Q: The target is the UPF0102 protein DXB54_11040 from Eubacteriales: MDNKRTIGREKEQIAAEYLCGKGYEILERNFNCRLGEIDIIAREKESNTLVFCEVKYRSSLHYGDPLEAVTPEKIRHICRAAGYYYTYKCGGKQQPCRFDCIAVYGDGSIRHVKDAFGYR

The starting design is an 83-residue minibinder: SKEKIKKKVKKQLKKVIKKAKNGKELVKKAVKLLKKLKKNKEADEEVLIYVIFLLFQQLIGDEKLSKFFSENLIEFIKEFISQ

Here is the predicted structure of the unmutated complex.
Amino acid sequence: MDNKRTIGREKEQIAAEYLCGKGYEILERNFNCRLGEIDIIAREKESNTLVFCEVKYRSSLHYGDPLEAVTPEKIRHICRAAGYYYTYKCGGKQQPCRFDCIAVYGDGSIRHVKDAFGYR
Amino acid sequence: SKEKIKKKVKKQLKKVIKKAKNGKELVKKAVKLLKKLKKNKEADEEVLIYVIFLLFQQLIGDEKLSKFFSENLIEFIKEFISQ
């Protein structure tokens, strides 16, 4: 069994459950299009904000900010896919958007960084 | 490269946003910019989507302008992609 694939599925499930418990609606998981991919697309119900989430796994304590693990290339990749989703799946409808990073640790704990990076 | 095109387009779009007197003028100037970039082979679907996202985020909070903008630019995007 490939532990990295199993951990990857578990981390995204844990993140999705966390978001649901915090008043988010999950719209897509593992969204793929010709311009890129996004781990979780959700709506923050209270603000009606469309949230594009990058989910990261941390197997041990990490002394750095979760943002330190998101490269400029990864950010561009996520932003391209978000633009695609926004244009074609939302019909270009006016709504605020945000890019979040969710770190899932080995013990299942969560660090959620809202507005982790801007659109590029 | 695509990143250089995006930086160029972002700078040009900021000028369009500052110069436009209203939403109708903003849409016309943005469409003109996109058509010029397409003629010069600098605009593809990724660039168009990038512009649309930036403009909609700029117009958050102005329902009438956002609706006007979306109806005109979405139609342009459909034409651009169908070609």

How does it sit on the target?

A: Mainly through its third helix. Binder I49 lies against target G83, Y84, T87 and Y88, and binder F53 against target Y86, C97, F99 and Y119. Toward one end, binder E45 forms a salt bridge with target R34; toward the other, binder Q57 hydrogen-bonds to the target backbone at Q95 and C97. All structures and binding outcomes here are computed predictions, not measurements. Each mutant is compared with the template, the best design so far.

Q: Does the binder mutation S82->N weaken the interaction with the target?

A: No, the predicted interaction is essentially unaffected. Neither serine nor asparagine makes a lasting target contact from this spot in helix 4. The starting design remains the template.

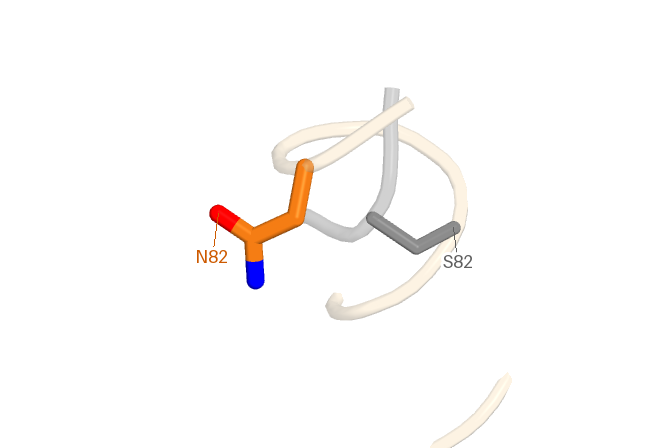
S82->N, with the old side chain gray and the new one orange; target residues, blue in the close-ups, are too distant to appear here. Each close-up shows one of several predicted models, with close polar atoms joined by dashes; the text counts only contacts that most of the models share.

Q: If G23->N were made, would binding suffer?

A: Yes, predicted binding suffers badly, and the mutant cannot be placed reliably on the target. Binder G23, in helix 2, has no stable target contact, so contacts do not explain this. The binder's own fold may need glycine there.

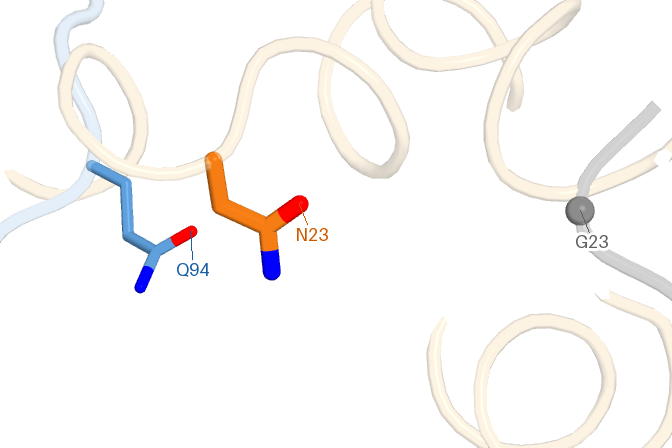
G23->N overlaid on the earlier design's pose, with target Q94.

Q: What does F56->Q mean for target engagement?

A: Probably stronger engagement, by the prediction. In helix 3, phenylalanine rests against target Y86 and G92; glutamine keeps Y86 and meets Q94. Hydrogen bonds also appear from binder Q57 to target Y86 and from binder S70 to the target G92 backbone, though binder S66 loses its bond to target Q94. A flexible amide may suit this polar target loop better than a ring. This mutant becomes the template.

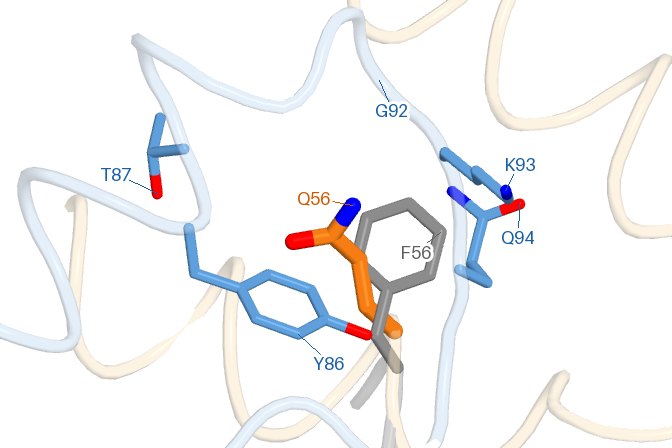
F56->Q beside target Y86, T87, G92, K93 and Q94.

Q: Could I49->D cost the binder some of its grip?

A: Yes, the modelled grip loosens sharply, with no dependable binding arrangement left. Isoleucine in helix 3 covers target G83, Y84, T87 and Y88. Burying a carboxylate against that largely nonpolar patch is probably costly.

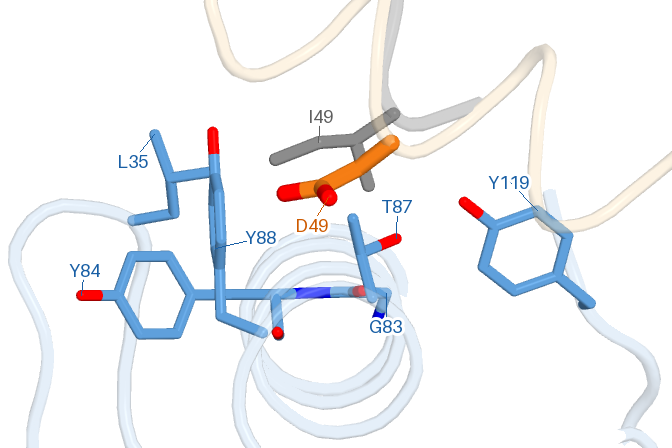
I49->D superimposed on the earlier pose, with target G83, Y84, T87 and Y88.

Q: In the computational model, does I74->A tighten or loosen the complex?

A: Neither; the modelled complex holds about as well. Binder I74, in helix 4, only grazes target G91, and alanine has no persistent contact, so there seems little to lose. The template keeps isoleucine.

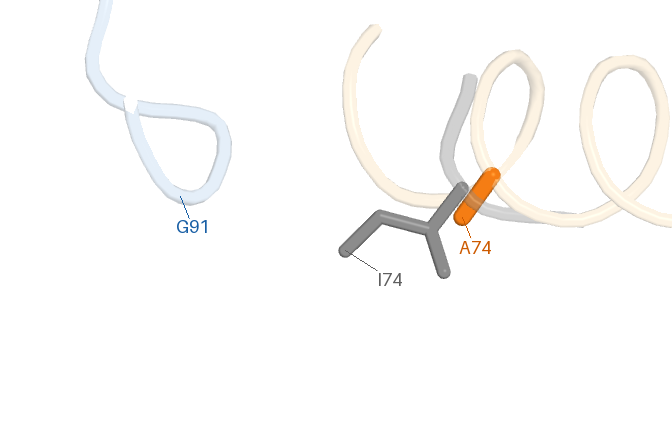
I74->A near target G91.

Q: Does Q56->V reduce how well the binder holds on?

A: Yes, the predicted hold is greatly reduced. Glutamine lies against target Y86 and Q94, whereas the valine mutant has no trustworthy placement. Both glutamine and phenylalanine reach target Y86, so valine may be too short, or its branching may disfavor the helix.

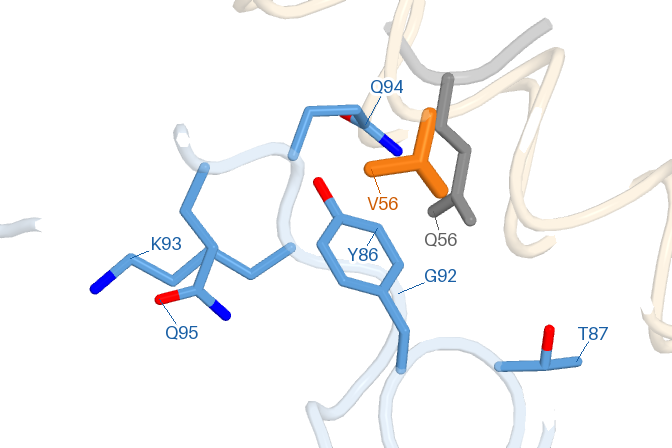
Q56->V laid over the earlier pose, with target Y86, G92, Q94 and Q95.

Q: Does E45->L weaken the interaction?

A: Yes, it weakens the predicted interaction considerably. This helix 3 glutamate pairs with the charge of target R34, and both touches and hydrogen-bonds to target Y88. Leucine leans on target R34 and L35 but can make neither polar bond, and nonpolar contact apparently does not compensate.

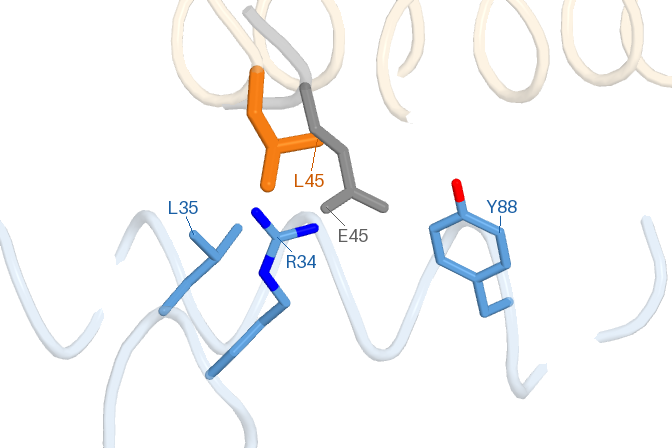
E45->L with target R34, L35 and Y88.

Q: If E45->W were made, would binding suffer?

A: Yes, binding is expected to suffer severely, and the mutant's position on the target is uncertain. Tryptophan cannot replace the salt bridge to target R34, and its bulk may fit poorly beside target Y88.

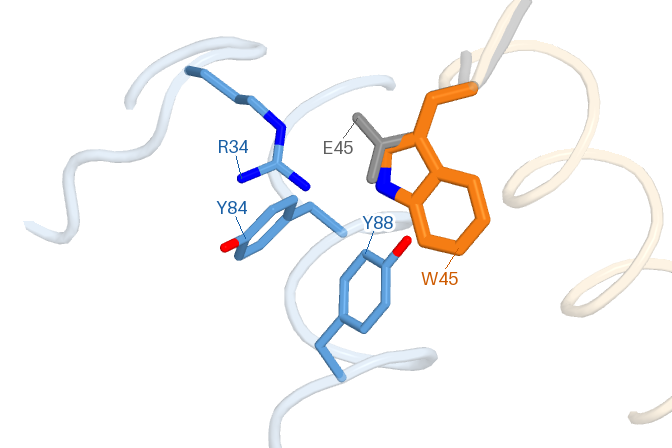
E45->W overlaid on the earlier pose, with target R34, Y84 and Y88.

Q: Predict the consequence of F53->I for target engagement.

A: Probably no real change in modelled engagement. In the template, this helix 3 phenylalanine touches target Y86, C97 and Y119. Isoleucine keeps both tyrosines and trades C97 for G83, suggesting that hydrophobic bulk can serve without an aromatic ring. The template retains F53.

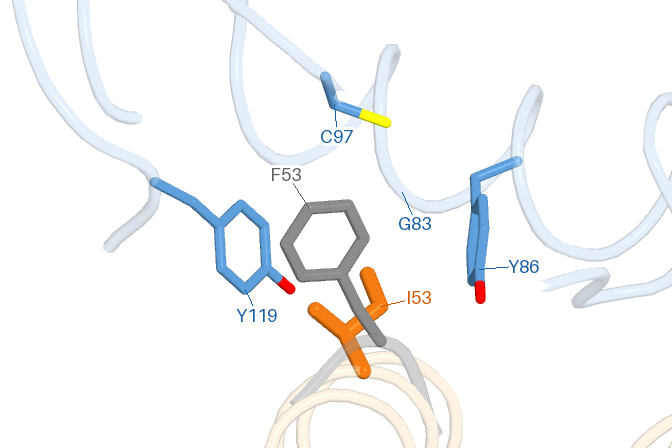
F53->I among target G83, Y86, C97 and Y119.

Q: Could F53->S cost the binder some of its grip?

A: Yes, the predicted grip loosens drastically, and no convincing docked arrangement emerges. Small, polar serine probably leaves bare the surface of target Y86, C97 and Y119, much of which either phenylalanine or isoleucine covers.

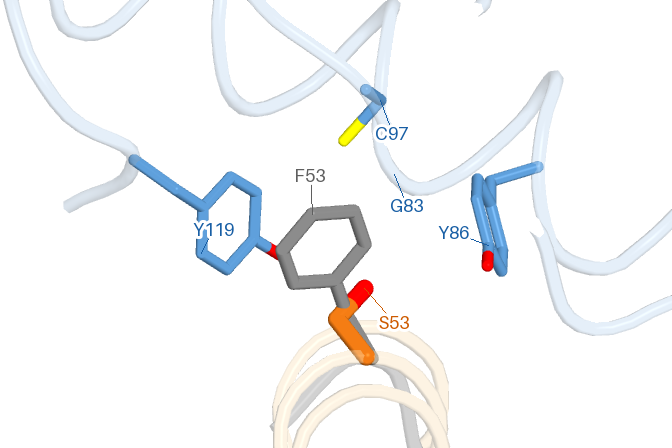
F53->S superimposed on the earlier pose, with target G83, Y86, C97 and Y119.

Q: In the model, does E45->Q tighten or loosen the complex?

A: It loosens the modelled complex a great deal. Glutamine merely brushes target L35, Y84 and Y88, without glutamate's salt bridge to R34 or hydrogen bond to Y88. Since the side chains are nearly the same shape, the negative charge is probably what matters, which also fits the leucine and tryptophan results.

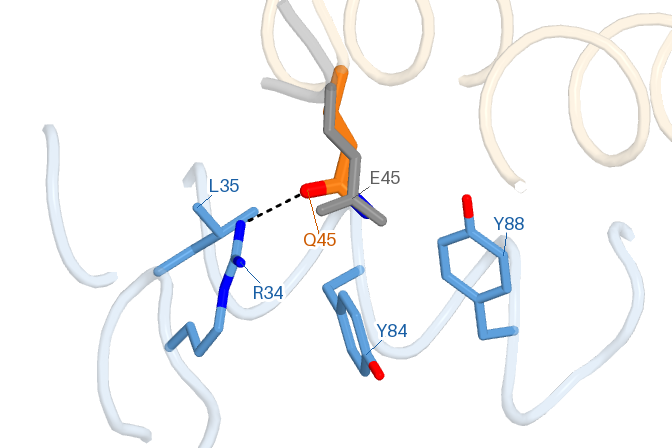
E45->Q with target R34, L35, Y84 and Y88.

Q: Does E46->F reduce the binder's hold on the target?

A: Yes, the computed hold is much reduced, with no reliable placement. Binder E46, in helix 3, lies against target R80. Phenylalanine removes a negative charge beside that arginine and adds a bulky ring, and either could be responsible.

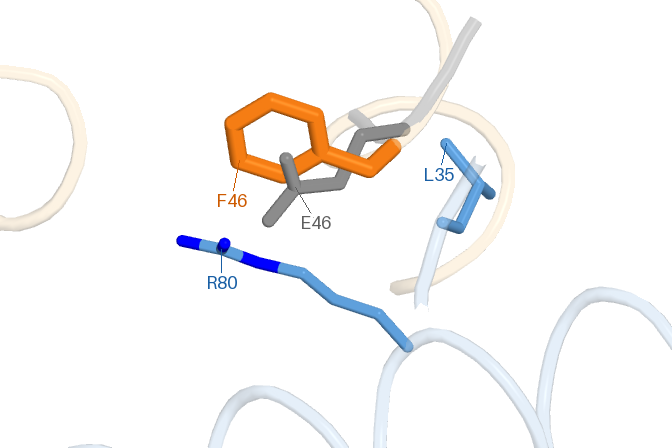
E46->F near target L35 and R80.

Q: Does I49->R weaken the interaction?

A: Yes, the predicted interaction is far weaker, and the binding geometry is unresolved. Arginine is probably too long and too polar for isoleucine's seat on target G83, Y84, T87 and Y88. Taken with aspartate, it suggests that neither charge suits this patch.

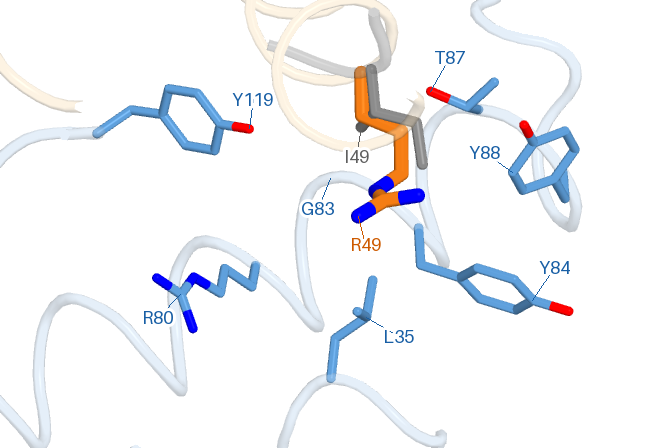
I49->R among target R80, G83, Y84, T87 and Y88.

Q: If I49->V were made, would binding suffer?

A: No, it is predicted to hold steady. Valine stays on target G83 and T87 while giving up Y84 and Y88. A compact, branched hydrophobic group seems sufficient, even one carbon smaller. With no clear gain, the template keeps I49.

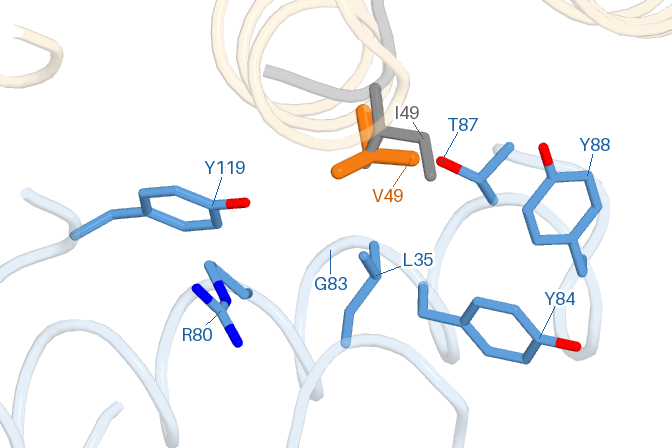
I49->V among target G83, Y84, T87 and Y88.

Q: What does F69->N do to target engagement?

A: The prediction is much stronger engagement. Phenylalanine, in a binder loop, rests on target Q94, while asparagine has no lasting target contact. Elsewhere, binder E3, I52 and F53 gain contacts with target R76, Y86 and F52, respectively. Binder Q57 and S70 lose their hydrogen bonds to target Y86 and G92, and binder I77 leaves target Y88. Removing the ring may let helix 3 settle more favorably. This mutant becomes the template, carrying F56->Q/F69->N.

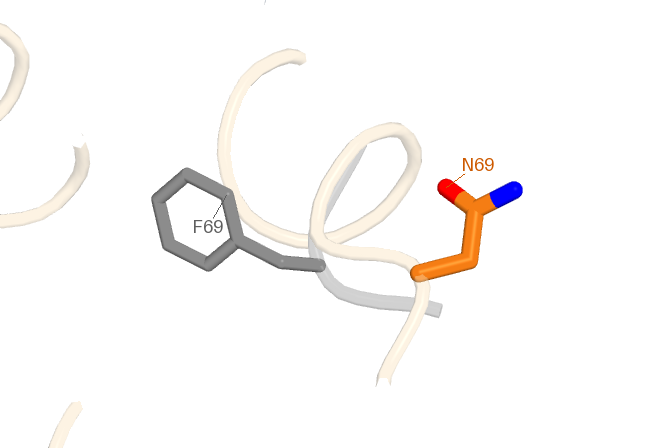
F69->N with the old binder laid onto the new pose and no target residue near enough to draw.

Q: Could E46->D cost the binder some of its grip?

A: Yes, the modelled grip loosens greatly. In this template, binder E46 lies along target R80 and forms a salt bridge with it. The shorter aspartate pairs with target R34 instead, and binder Q56 loses hydrogen bonds to target G92 and Q94. Charge alone appears insufficient without the reach.

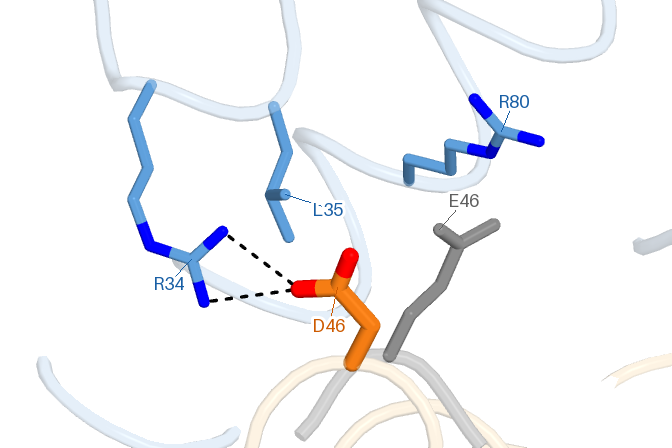
E46->D with target R34, L35 and R80.

Q: In the model, does F53->W tighten or loosen the complex?

A: Neither; predicted binding is about the same. Tryptophan keeps phenylalanine's contacts with target F52, Y86, C97, F99 and Y119 and adds A82. However, binder I49 leaves target Y84 and binder Y50 leaves target R120, so gains and losses may cancel. F53 stays in the template.

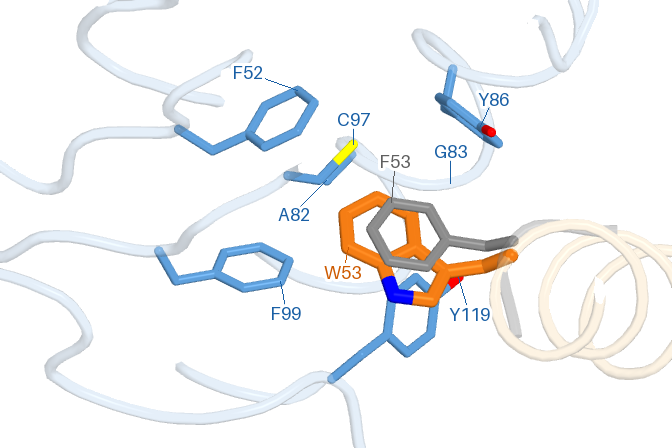
F53->W among target F52, A82, Y86, C97, F99 and Y119.

Q: Does Q57->R reduce how well the binder holds on?

A: Yes, the expected hold is far weaker. This helix 3 glutamine hydrogen-bonds to the target backbone at Q95 and C97. Arginine lies against target Y119 instead, and binder Q56 trades its bonds to target G92 and Q94 for the Q95 backbone. An amide can both donate and accept hydrogen bonds, which probably suits exposed backbone better than the longer, donor-only arginine.

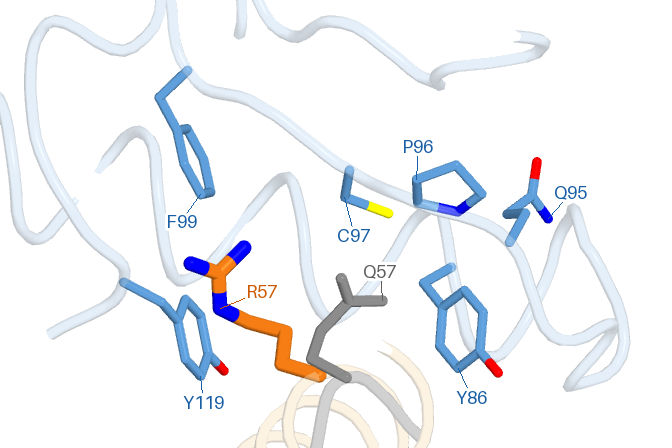
Q57->R beside target Q95, P96, C97 and Y119.

Q: Does K78->Y weaken the interaction?

A: Yes, it weakens the predicted interaction substantially. From helix 4, lysine touches target T87 and G91 and hydrogen-bonds to the G91 backbone. Tyrosine sits on target Y88 instead, and binder E45 loses its packing against that residue. The ring may both forfeit a backbone anchor and disturb a neighboring contact.

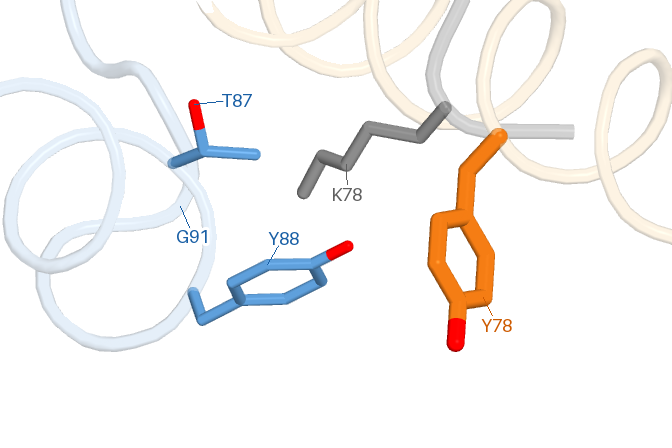
K78->Y with target T87, Y88 and G91.

Q: Which design is best overall?

A: The F56->Q/F69->N mutant, predicted to bind far better than the start, with a confidently modelled interface: SKEKIKKKVKKQLKKVIKKAKNGKELVKKAVKLLKKLKKNKEADEEVLIYVIFLLQQQLIGDEKLSKFNSENLIEFIKEFISQ

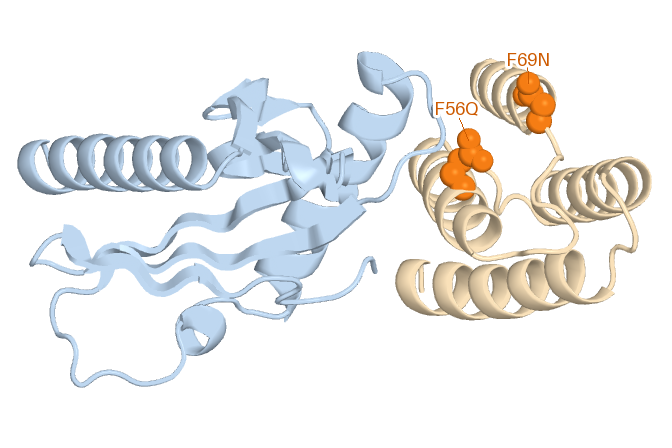
The whole final complex, with the target pale blue, the binder pale orange and the side chains changed by F56->Q/F69->N as orange spheres.

Q: What does this target want from a binder?

A: The predictions favor a helix with a hydrophobic center and closely matched polar ends. Binder position 49 suits isoleucine or valine against target G83 and T87, and rejects both charged residues tried. Position 53 needs hydrophobic bulk against target Y86 and Y119: phenylalanine, isoleucine or tryptophan, but not serine.

At one end, they favor glutamates at binder 45 and 46, facing target R34 and R80; even glutamine at 45 or aspartate at 46 is costly. At the other, they favor glutamines at binder 56 and 57, bonding to the target stretch from G92 to C97, with valine at 56 and arginine at 57 best avoided.

Beyond that helix, the predictions favor keeping binder G23, keeping lysine rather than tyrosine at 78 to reach the target backbone, and placing asparagine rather than phenylalanine at 69, where giving up a contact appears to help the rest of the interface fit.